# A nanobody against the transcriptional regulator MraZ

The surface of MraZ covered by the starting nanobody had two parts. One was a helical stretch near the C-terminus, where hydrophobic and acidic side chains lay close together. The other was a neighbouring patch of strands and loops.

Target sequence: MSPDGAKRSQVEQDSPHPRRATRFLGTSQHPLDDKGRVFFPVRFLPELQKDACGDATVVVTLGPGGCLYLMGHHDFDLARQPFSDSAFPSPAELQAQRDFYGKVEEIKLKSGRLLLPDCLRKQAGIDRQLTMVGCGNRVEVWEPSRLEAVEGELDGAFETFNAESNSALPPGGE

Starting nanobody: DVQLVESGGGLVQPGGSLRLSCAASESISRFYFMAWYRQGPGEQRELVAVIISSGKAKYADSVKGRFTISRDNAKNMVYLLMSNLRPEDTAVYYCNRLARGPWGQGTQVTVSS

Predicted structure:
């Protein structure tokens, strides 16, 4: 990280976003152990940046609907940059970005395992199992029943949530 | 309660485009669903588009291929890009959390031939 004034085209993205855009894809369900650790899917590991010691790291924060977001540092840094399109590097802007993402934690994977922080795990309702959903540049991490519920709501949105035109639903939650 | 303020409406000719904006009083990053509705003259309010956190969206059949819903959690905004507008798209447009919580005043879109 020498501040050499090198050209912008020589940024430190090696196997980066442009050559192989971050592609967290697919859905899989995984158990947690009694300490809150989960094996990180091997297919997602190449998308993560490694620190100076060779350890893969992730950024974890609250996502919408009660899920967690996981992303690599590169993608997290990219996602933050448009928030300050006015070049206003103020503490208030950084705090607004944190409110946008919820609570942010940086976590090293150890032996391929991710230890979910207790506060985030409890906020997401995650106990013995979780579902990881690849969403391109990030992974959503869900308690499985919560995911099933919100997917069901999306599937039925036009039947259920047409506001003033839907006065009755059949019994049984159709 | 979340307050939602719609803007960006106006008068446009058929075939034209508009982008509606929705500003929220709370971080929209907390809401899995965001949606746009519309209410034409003398009609019931109808769901136009819904978007979830991953960016996946669903649309009413009448607007598929012409409208795009998007969300920008960093700017705390939801958008509806409307293209190839038709007179039947004339309505007051509202954003909401999939019919949860109070409605804003909406923004008028008028497509005049």
């Amino acid at each position: 990280m020498s501040p050499d004034g090198a050209k912008r085209s020589q940024v430190e993205q090696d196997s980066p976003h442009p050559r192989r855009a971050t592609r967290f894809l697919g859905t899989s369900q995984h158990p947690l152990d009694d300490k809150g650790r989960v094996f990180f899917p091997v297919r997602f590991l190449p998308e993560l940046q490694k620190d100076a010691c060779g350890d893969a790291t992730v950024v974890v924060t609250l996502g919408p609907g009660g899920c967690l977001y996981l992303m690599g540092h590169h993608d997290f840094d990219l996602a933050r940059q448009p928030f300050s399109d006015s070049a206003f590097p103020s503490p208030a802007e950084l705090q607004a970005q944190r409110d946008f993402y919820g609570k942010v934690e940086e976590i090293k994977l150890k032996s391929g395992r991710l230890l979910l922080p207790d506060c985030l795990r409890k906020q997401a309702g995650i106990d013995r199992q979780l579902t990881m959903v690849g969403c391109g540049n990030r992974v959503e991490v869900w308690e499985p029943s919560r995911l099933e519920a919100v997917e069901g709501e999306l599937d039925g949105a036009f039947e259920t949530f047409n506001a003033e035109s839907n006065s009755a639903l059949p019994p049984g939650g159709e | 309660d979340v307050q939602l303020v719609e803007s960006g409406g106006g008068l446009v000719q058929p075939g034209g485009s508009l982008r509606l904006s929705c500003a929220a009083s709370e971080s929209i990053s907390r809401f899995y669903f965001m949606a746009w509705y519309r209410q034409g003259p003398g009609e019931q309010r109808e769901l136009v588009a819904v978007i979830i956190s991953s960016g996946k969206a669903k649309y009413a059949d009448s607007v598929k291929g012409r409208f795009t819903i998007s969300r920008d959690n960093a700017k705390n905004m939801v958008y509806l890009l409307m293209s190839n507008l038709r007179p039947e798209d004339t309505a007051v447009y509202y954003c909401n959390r999939l019919a949860r919580g109070p409605w804003g005043q909406g923004t008028q879109v008028t497509v005049s031939s």

Residues are numbered sequentially along each chain, without an antibody numbering scheme. All structures and binding effects here are model predictions, and experiments might show something different. Each step was made on the incumbent, the best design up to that point, and compared with it.

## 1. G to R at position 55

The binder's G55, in CDR2, had no steady contact with the target. Changing it to R was predicted to worsen affinity.

The variant could not be placed reliably on the target, and lost contacts do not explain why. Glycine allows backbone angles that are difficult for other residues, so the loop may have needed it for its shape.

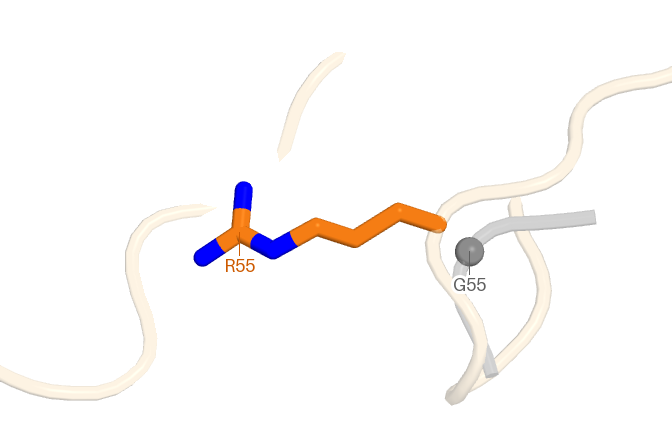
G to R at position 55, with no target residue near enough to draw; close-ups show the old side chain in gray, the new one in orange and target residues in blue. Throughout, dashed lines are the polar contacts of just the one model drawn; some don't hold up in repeat predictions, and the text doesn't count them.

## 2. S to W at position 53 and K to W at position 58

Both changes lay in CDR2. S53 had a backbone hydrogen bond with target R138 and another hydrogen bond to E140, while K58 rested against target L154 and formed a salt bridge with D155. Together, the changes were a large predicted loss for binding.

No dependable pose emerged. Bulky rings probably suited these polar partners poorly, although the loss could not be assigned to either change alone.

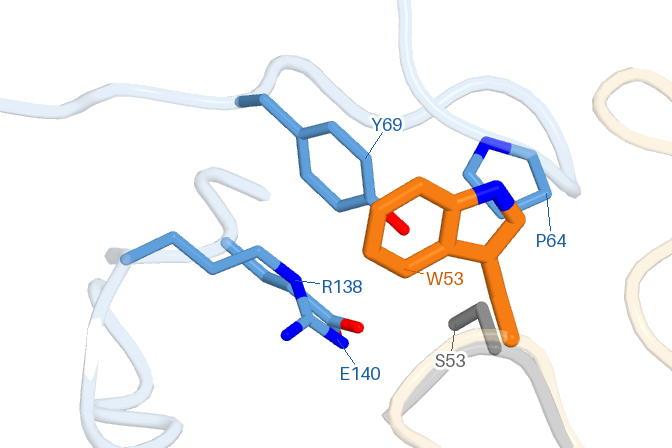
S to W at position 53, with the variant laid onto the earlier pose beside target P64, Y69, R138 and E140.

## 3. R to F at position 100

The binder's R100, in CDR3, only grazed target F161. Changing it to F sharply decreased the computed affinity.

The binding mode became uncertain, with no evidence that the two rings paired. So light a contact hardly explains the loss, but the arginine's charge may have mattered near the acidic helix.

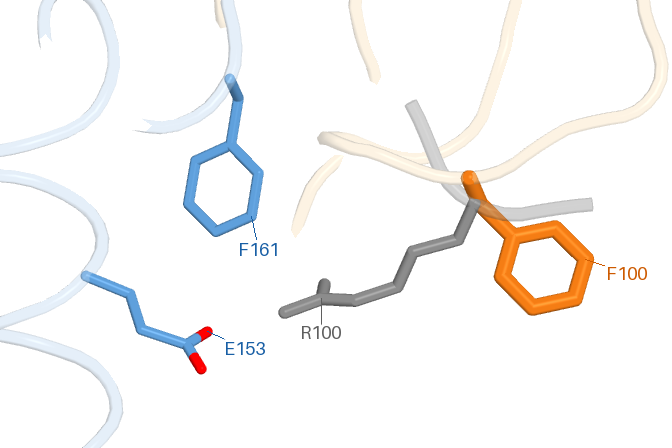
R to F at position 100, laid onto the earlier pose near target E153 and F161.

## 4. R to Y at position 100

The same R100, at the fringe of target F161, was changed to Y. With this change, predicted binding was much poorer.

Again the pose was unresolved. Adding a hydroxyl to the ring did not help, suggesting a need for arginine's charge or flexibility.

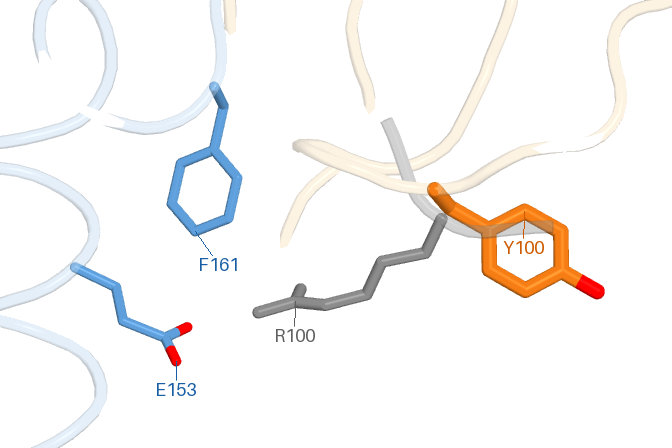
R to Y at position 100, laid onto the earlier pose near target E153 and F161.

## 5. S to Y at position 27 and K to Y at position 56

S27, in CDR1, had no lasting target contact, and K56, in CDR2, lay against target L154. The variant with tyrosine at both was predicted to bind more strongly, and it became the incumbent.

Y27 reached target F83 and A96, while Y56 kept the contact with L154. The pose shifted, and the binder's L98 traded target F161 for E153. Extra hydrophobic surface was a plausible source of the gain, but neither change was tested alone.

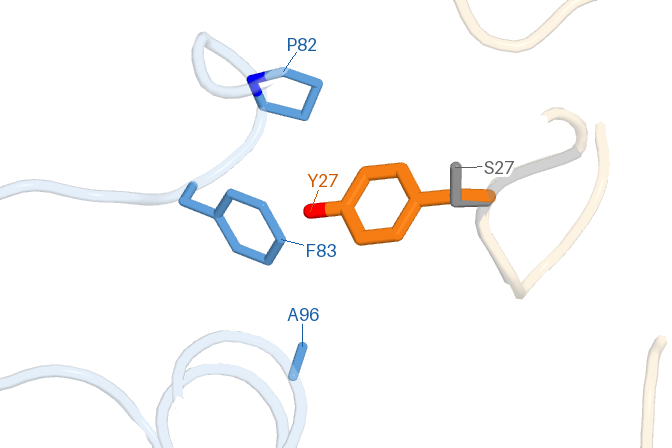
S to Y at position 27, with the old binder laid onto the new pose near target P82, F83 and A96.

## 6. Y to G at position 59 and L to A at position 98

Y59, in CDR2, brushed target F158, and L98, in CDR3, lay against target E153. The double variant was expected to bind far less tightly than the incumbent.

It had no trustworthy pose. Both changes removed side-chain bulk, which could have weakened the contacts or loosened the nanobody's own structure. Their separate effects were unknown.

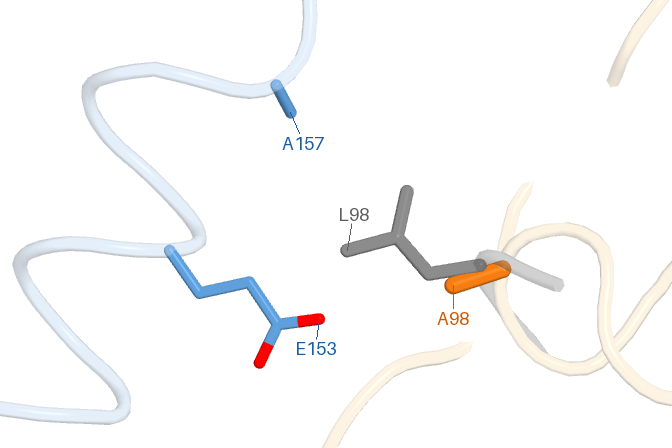
L to A at position 98, laid onto the earlier pose near target E153 and A157.

## 7. S to F at position 54

The binder's S54, in CDR2, lightly touched target C135, R138 and E140. With F in its place, predicted affinity worsened, and the incumbent stayed.

F54 settled against target C135 and E140, the pose shifted, and the binder's K58 gained contact with target F158. The added contacts do not explain the loss. Possibly this incumbent could accommodate the ring only by moving to a less favorable position.

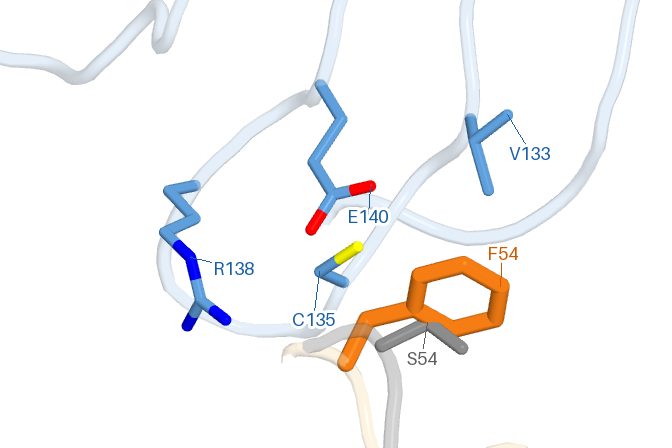
S to F at position 54, near target V133, C135, R138 and E140.

## 8. L to I at position 98

The binder's L98 leaned on target E153. Changing it to its isomer, I, was a large computed loss for binding.

The model found no convincing pose. Isoleucine is similarly hydrophobic but branches next to the backbone, so leucine's shape probably mattered, either for the contact or for CDR3 itself.

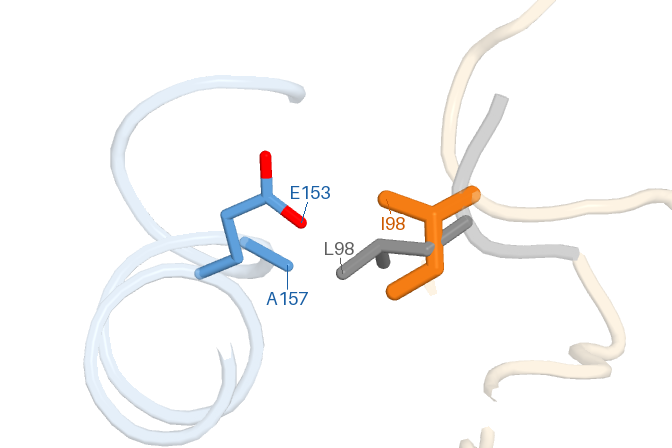
L to I at position 98, near target E153 and A157.

## 9. F to V at position 33

The binder's F33, in CDR1, sat against target V150, E153 and L154. Changing it to V greatly decreased the predicted affinity.

The variant lacked a reliable pose. Valine was probably too short to cover the stretch of helix that the flat ring had spanned.

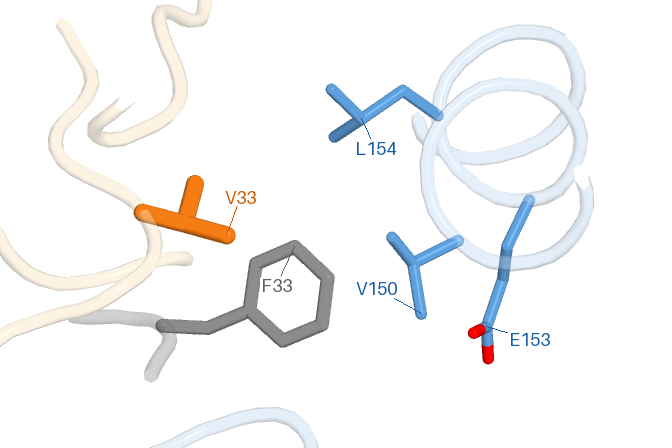
F to V at position 33, facing target V150, E153 and L154.

## 10. F to Y at position 33

The same ring, lying on target V150, E153 and L154, received a hydroxyl through a change to Y. Binding was predicted to be much poorer.

The pose was again uncertain. The hydroxyl may have been crowded or buried without a partner. Together with the valine result, this suggested a site closely matched to phenylalanine.

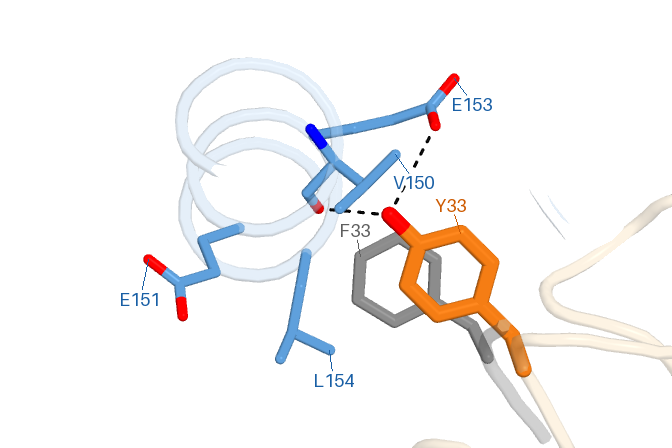
F to Y at position 33, facing target V150, E151, E153 and L154.

## 11. S to L at position 53

The binder's S53, hydrogen-bonded to target R138 and E140, was changed to L. In the model, this variant bound far less strongly.

It could not be positioned with confidence. Leucine has no side-chain hydrogen-bond donor, and its bulk may also have kept the backbone away from R138.

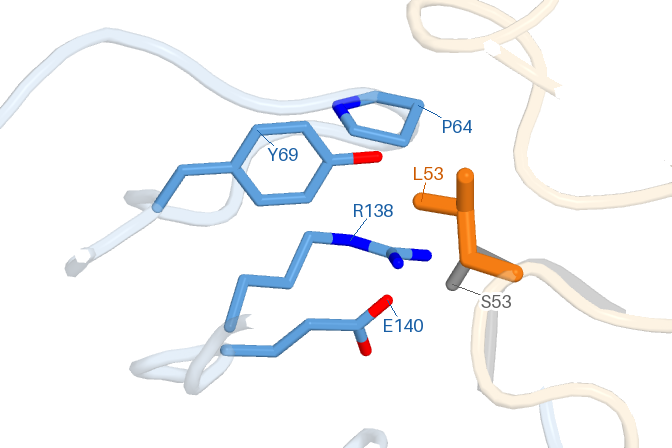
S to L at position 53, laid onto the earlier pose near target P64, Y69, R138 and E140.

## 12. Y to H at position 56

The binder's Y56, resting on target L154, was changed to H. The variant was expected to bind much less tightly than the incumbent.

H56 held no steady target contact, and the pose shifted. Lysine and tyrosine had both reached L154, so the shorter, polar histidine may have lacked the necessary reach or nonpolar surface.

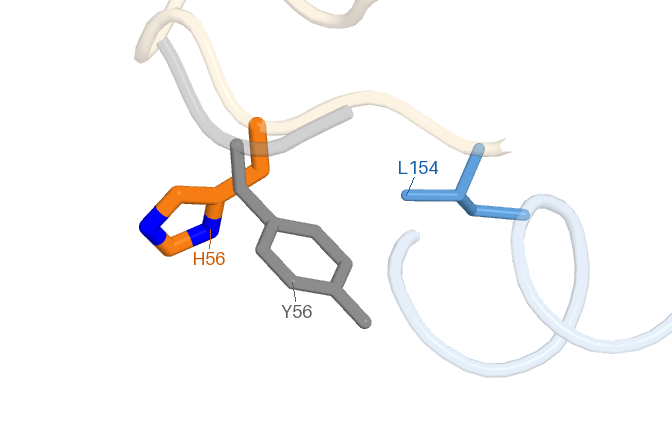
Y to H at position 56, beside target L154.

## 13. Y to L at position 32

The binder's Y32, in CDR1, contacted target P64, W142 and V150. Changing it to L improved the predicted affinity, and the change was carried forward.

L32 kept W142 and V150 but left P64. As the pose shifted, the binder's Y27 gained contact with target R80 and F100, including a hydrogen bond to the R80 backbone. Meanwhile, binder F33 lost target V150, and binder L98 lost target E153. The smaller hydrophobic side chain apparently let the nanobody reseat, so the benefit may have arisen away from the changed residue.

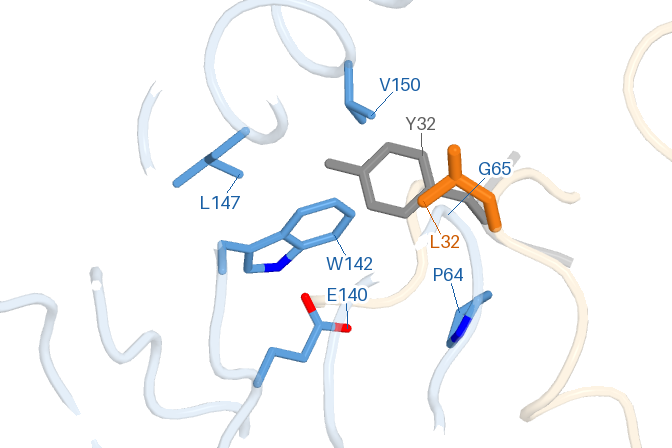
Y to L at position 32, near target P64, W142, L147 and V150.

## 14. Y to P at position 27

The binder's Y27 now touched target R80, P82, F83, A96 and F100, and hydrogen-bonded to the R80 backbone. Changing it to P was a predicted loss for binding.

P27 retained only target F83, and the binder's framework residue N76 lost its own contact with F83. Proline could neither span the patch nor donate the hydrogen bond, which likely accounted for the decline.

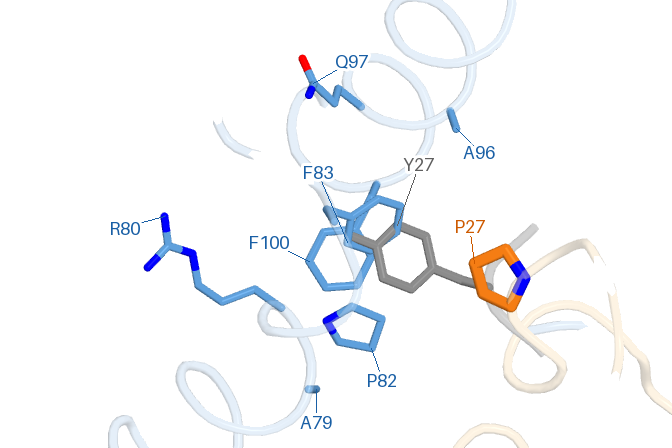
Y to P at position 27, near target R80, P82, F83, A96 and F100.

## 15. K to H at position 58

The binder's K58 lay along target L154 and D155 and formed a salt bridge with the latter. Changing it to H steeply decreased the computed affinity.

No credible pose remained. Histidine is shorter and mostly neutral, so it probably replaced neither lysine's long nonpolar stem nor its charged tip.

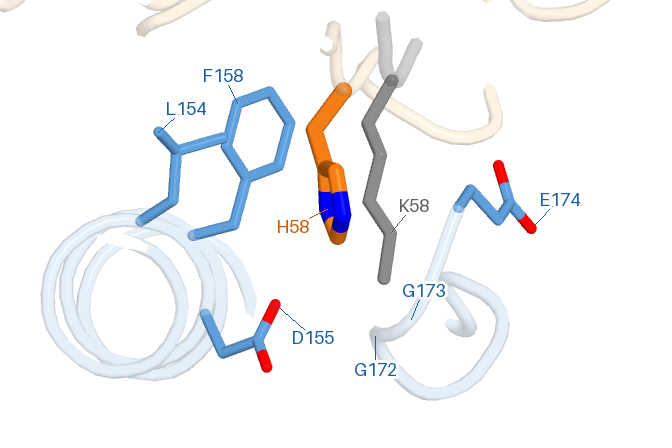
K to H at position 58, near target L154, D155 and F158.

## 16. S to D at position 53

The binder's S53, still hydrogen-bonded to target R138 and E140, was changed to D. Predicted binding was far poorer.

The placement was unreliable. Aspartate might have paired with R138, but it would also have faced the like charge of E140. With the leucine result, this pointed to a need for a small, neutral hydrogen-bond donor.

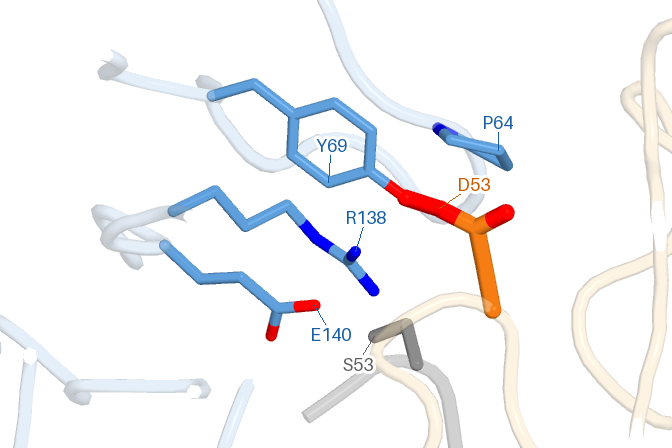
S to D at position 53, near target P64, Y69, R138 and E140.

## 17. S to F at position 54

The binder's S54, which now had a backbone hydrogen bond with target E140, was again changed to F. The variant was predicted to bind more strongly, and it became the incumbent.

F54 kept that bond and nestled among target V133, E140, W142, L147 and E151. The same change had been unfavorable in step 7, and the two parent designs differed only at position 32. Leucine there had probably made room, or adjusted the pose, so that the ring could enter this largely hydrophobic pocket.

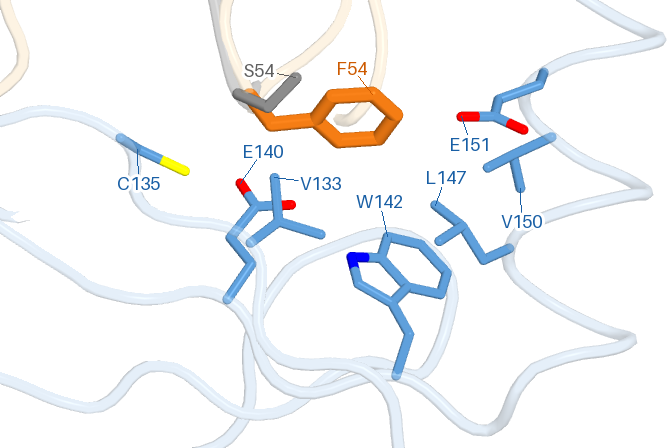
S to F at position 54, among target V133, E140, W142, L147 and E151.

## 18. Y to W at position 59

The binder's Y59, in marginal contact with target F158, was changed to W. The variant was expected to bind about as tightly as the incumbent, which was retained.

W59 also only skimmed F158, so the larger ring apparently added little to the interface.

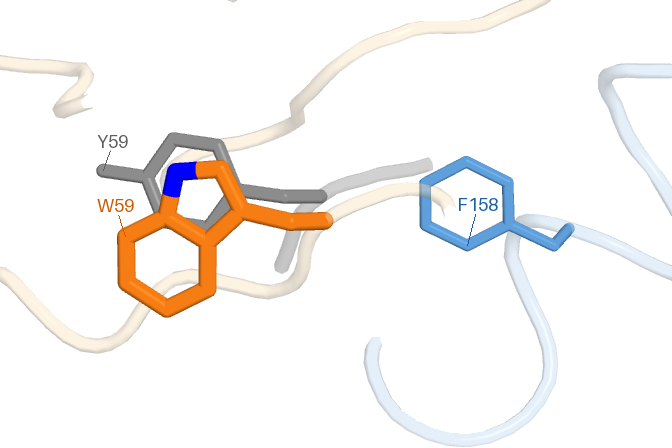
Y to W at position 59, beside target F158.

## The final design

The best design was the one from step 17. It carried S to Y at position 27, Y to L at position 32, S to F at position 54 and K to Y at position 56. Its modelled interface was confident, and its predicted binding was far better than that of the starting design.

Final nanobody: DVQLVESGGGLVQPGGSLRLSCAASEYISRFLFMAWYRQGPGEQRELVAVIISFGYAKYADSVKGRFTISRDNAKNMVYLLMSNLRPEDTAVYYCNRLARGPWGQGTQVTVSS

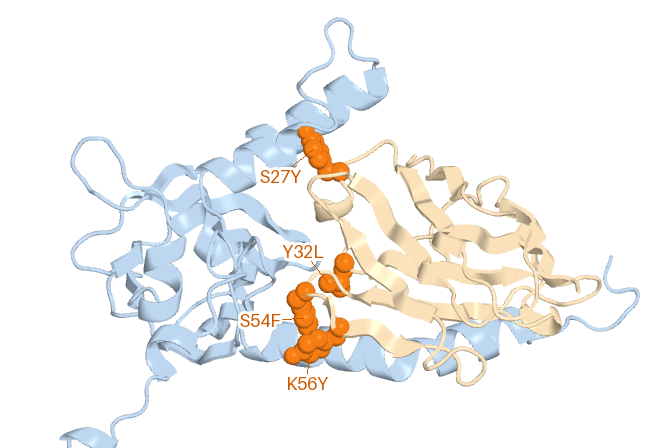
The whole final complex, with the target in pale blue, the binder in pale orange and the side chains that differ from the start as orange spheres.

## What the predictions favored for MraZ

Along the target's helical stretch, the predictions favored hydrophobic cover. Binder F33, V50, I52 and the stem of K58 surrounded target L154, while binder Y37, L47, A60 and L98 together covered target A157, F158 and F161. Close substitutes fared badly at binder positions 33 and 98, which favored phenylalanine and leucine respectively. Position 58 favored lysine over histidine, although its salt bridge was absent from the final model.

At the target's strands, the favored arrangement was a small donor, binder S53, beside target R138 and E140, with binder F54 in the pocket by target V133, W142 and L147. That ring helped with leucine at binder position 32 but hurt with tyrosine there, so a rejected change can merit another try after the pose moves. On the patch around target R80, F83 and F100, binder Y27 supplied both a broad ring and a hydrogen bond.

The predictions argued against bulk or negative charge at binder position 53, histidine at 56, arginine in place of G55, and aromatic replacements for R100. Binder G55 and R100 had little or no target contact, so sparse contacts did not mean that a position was free to change.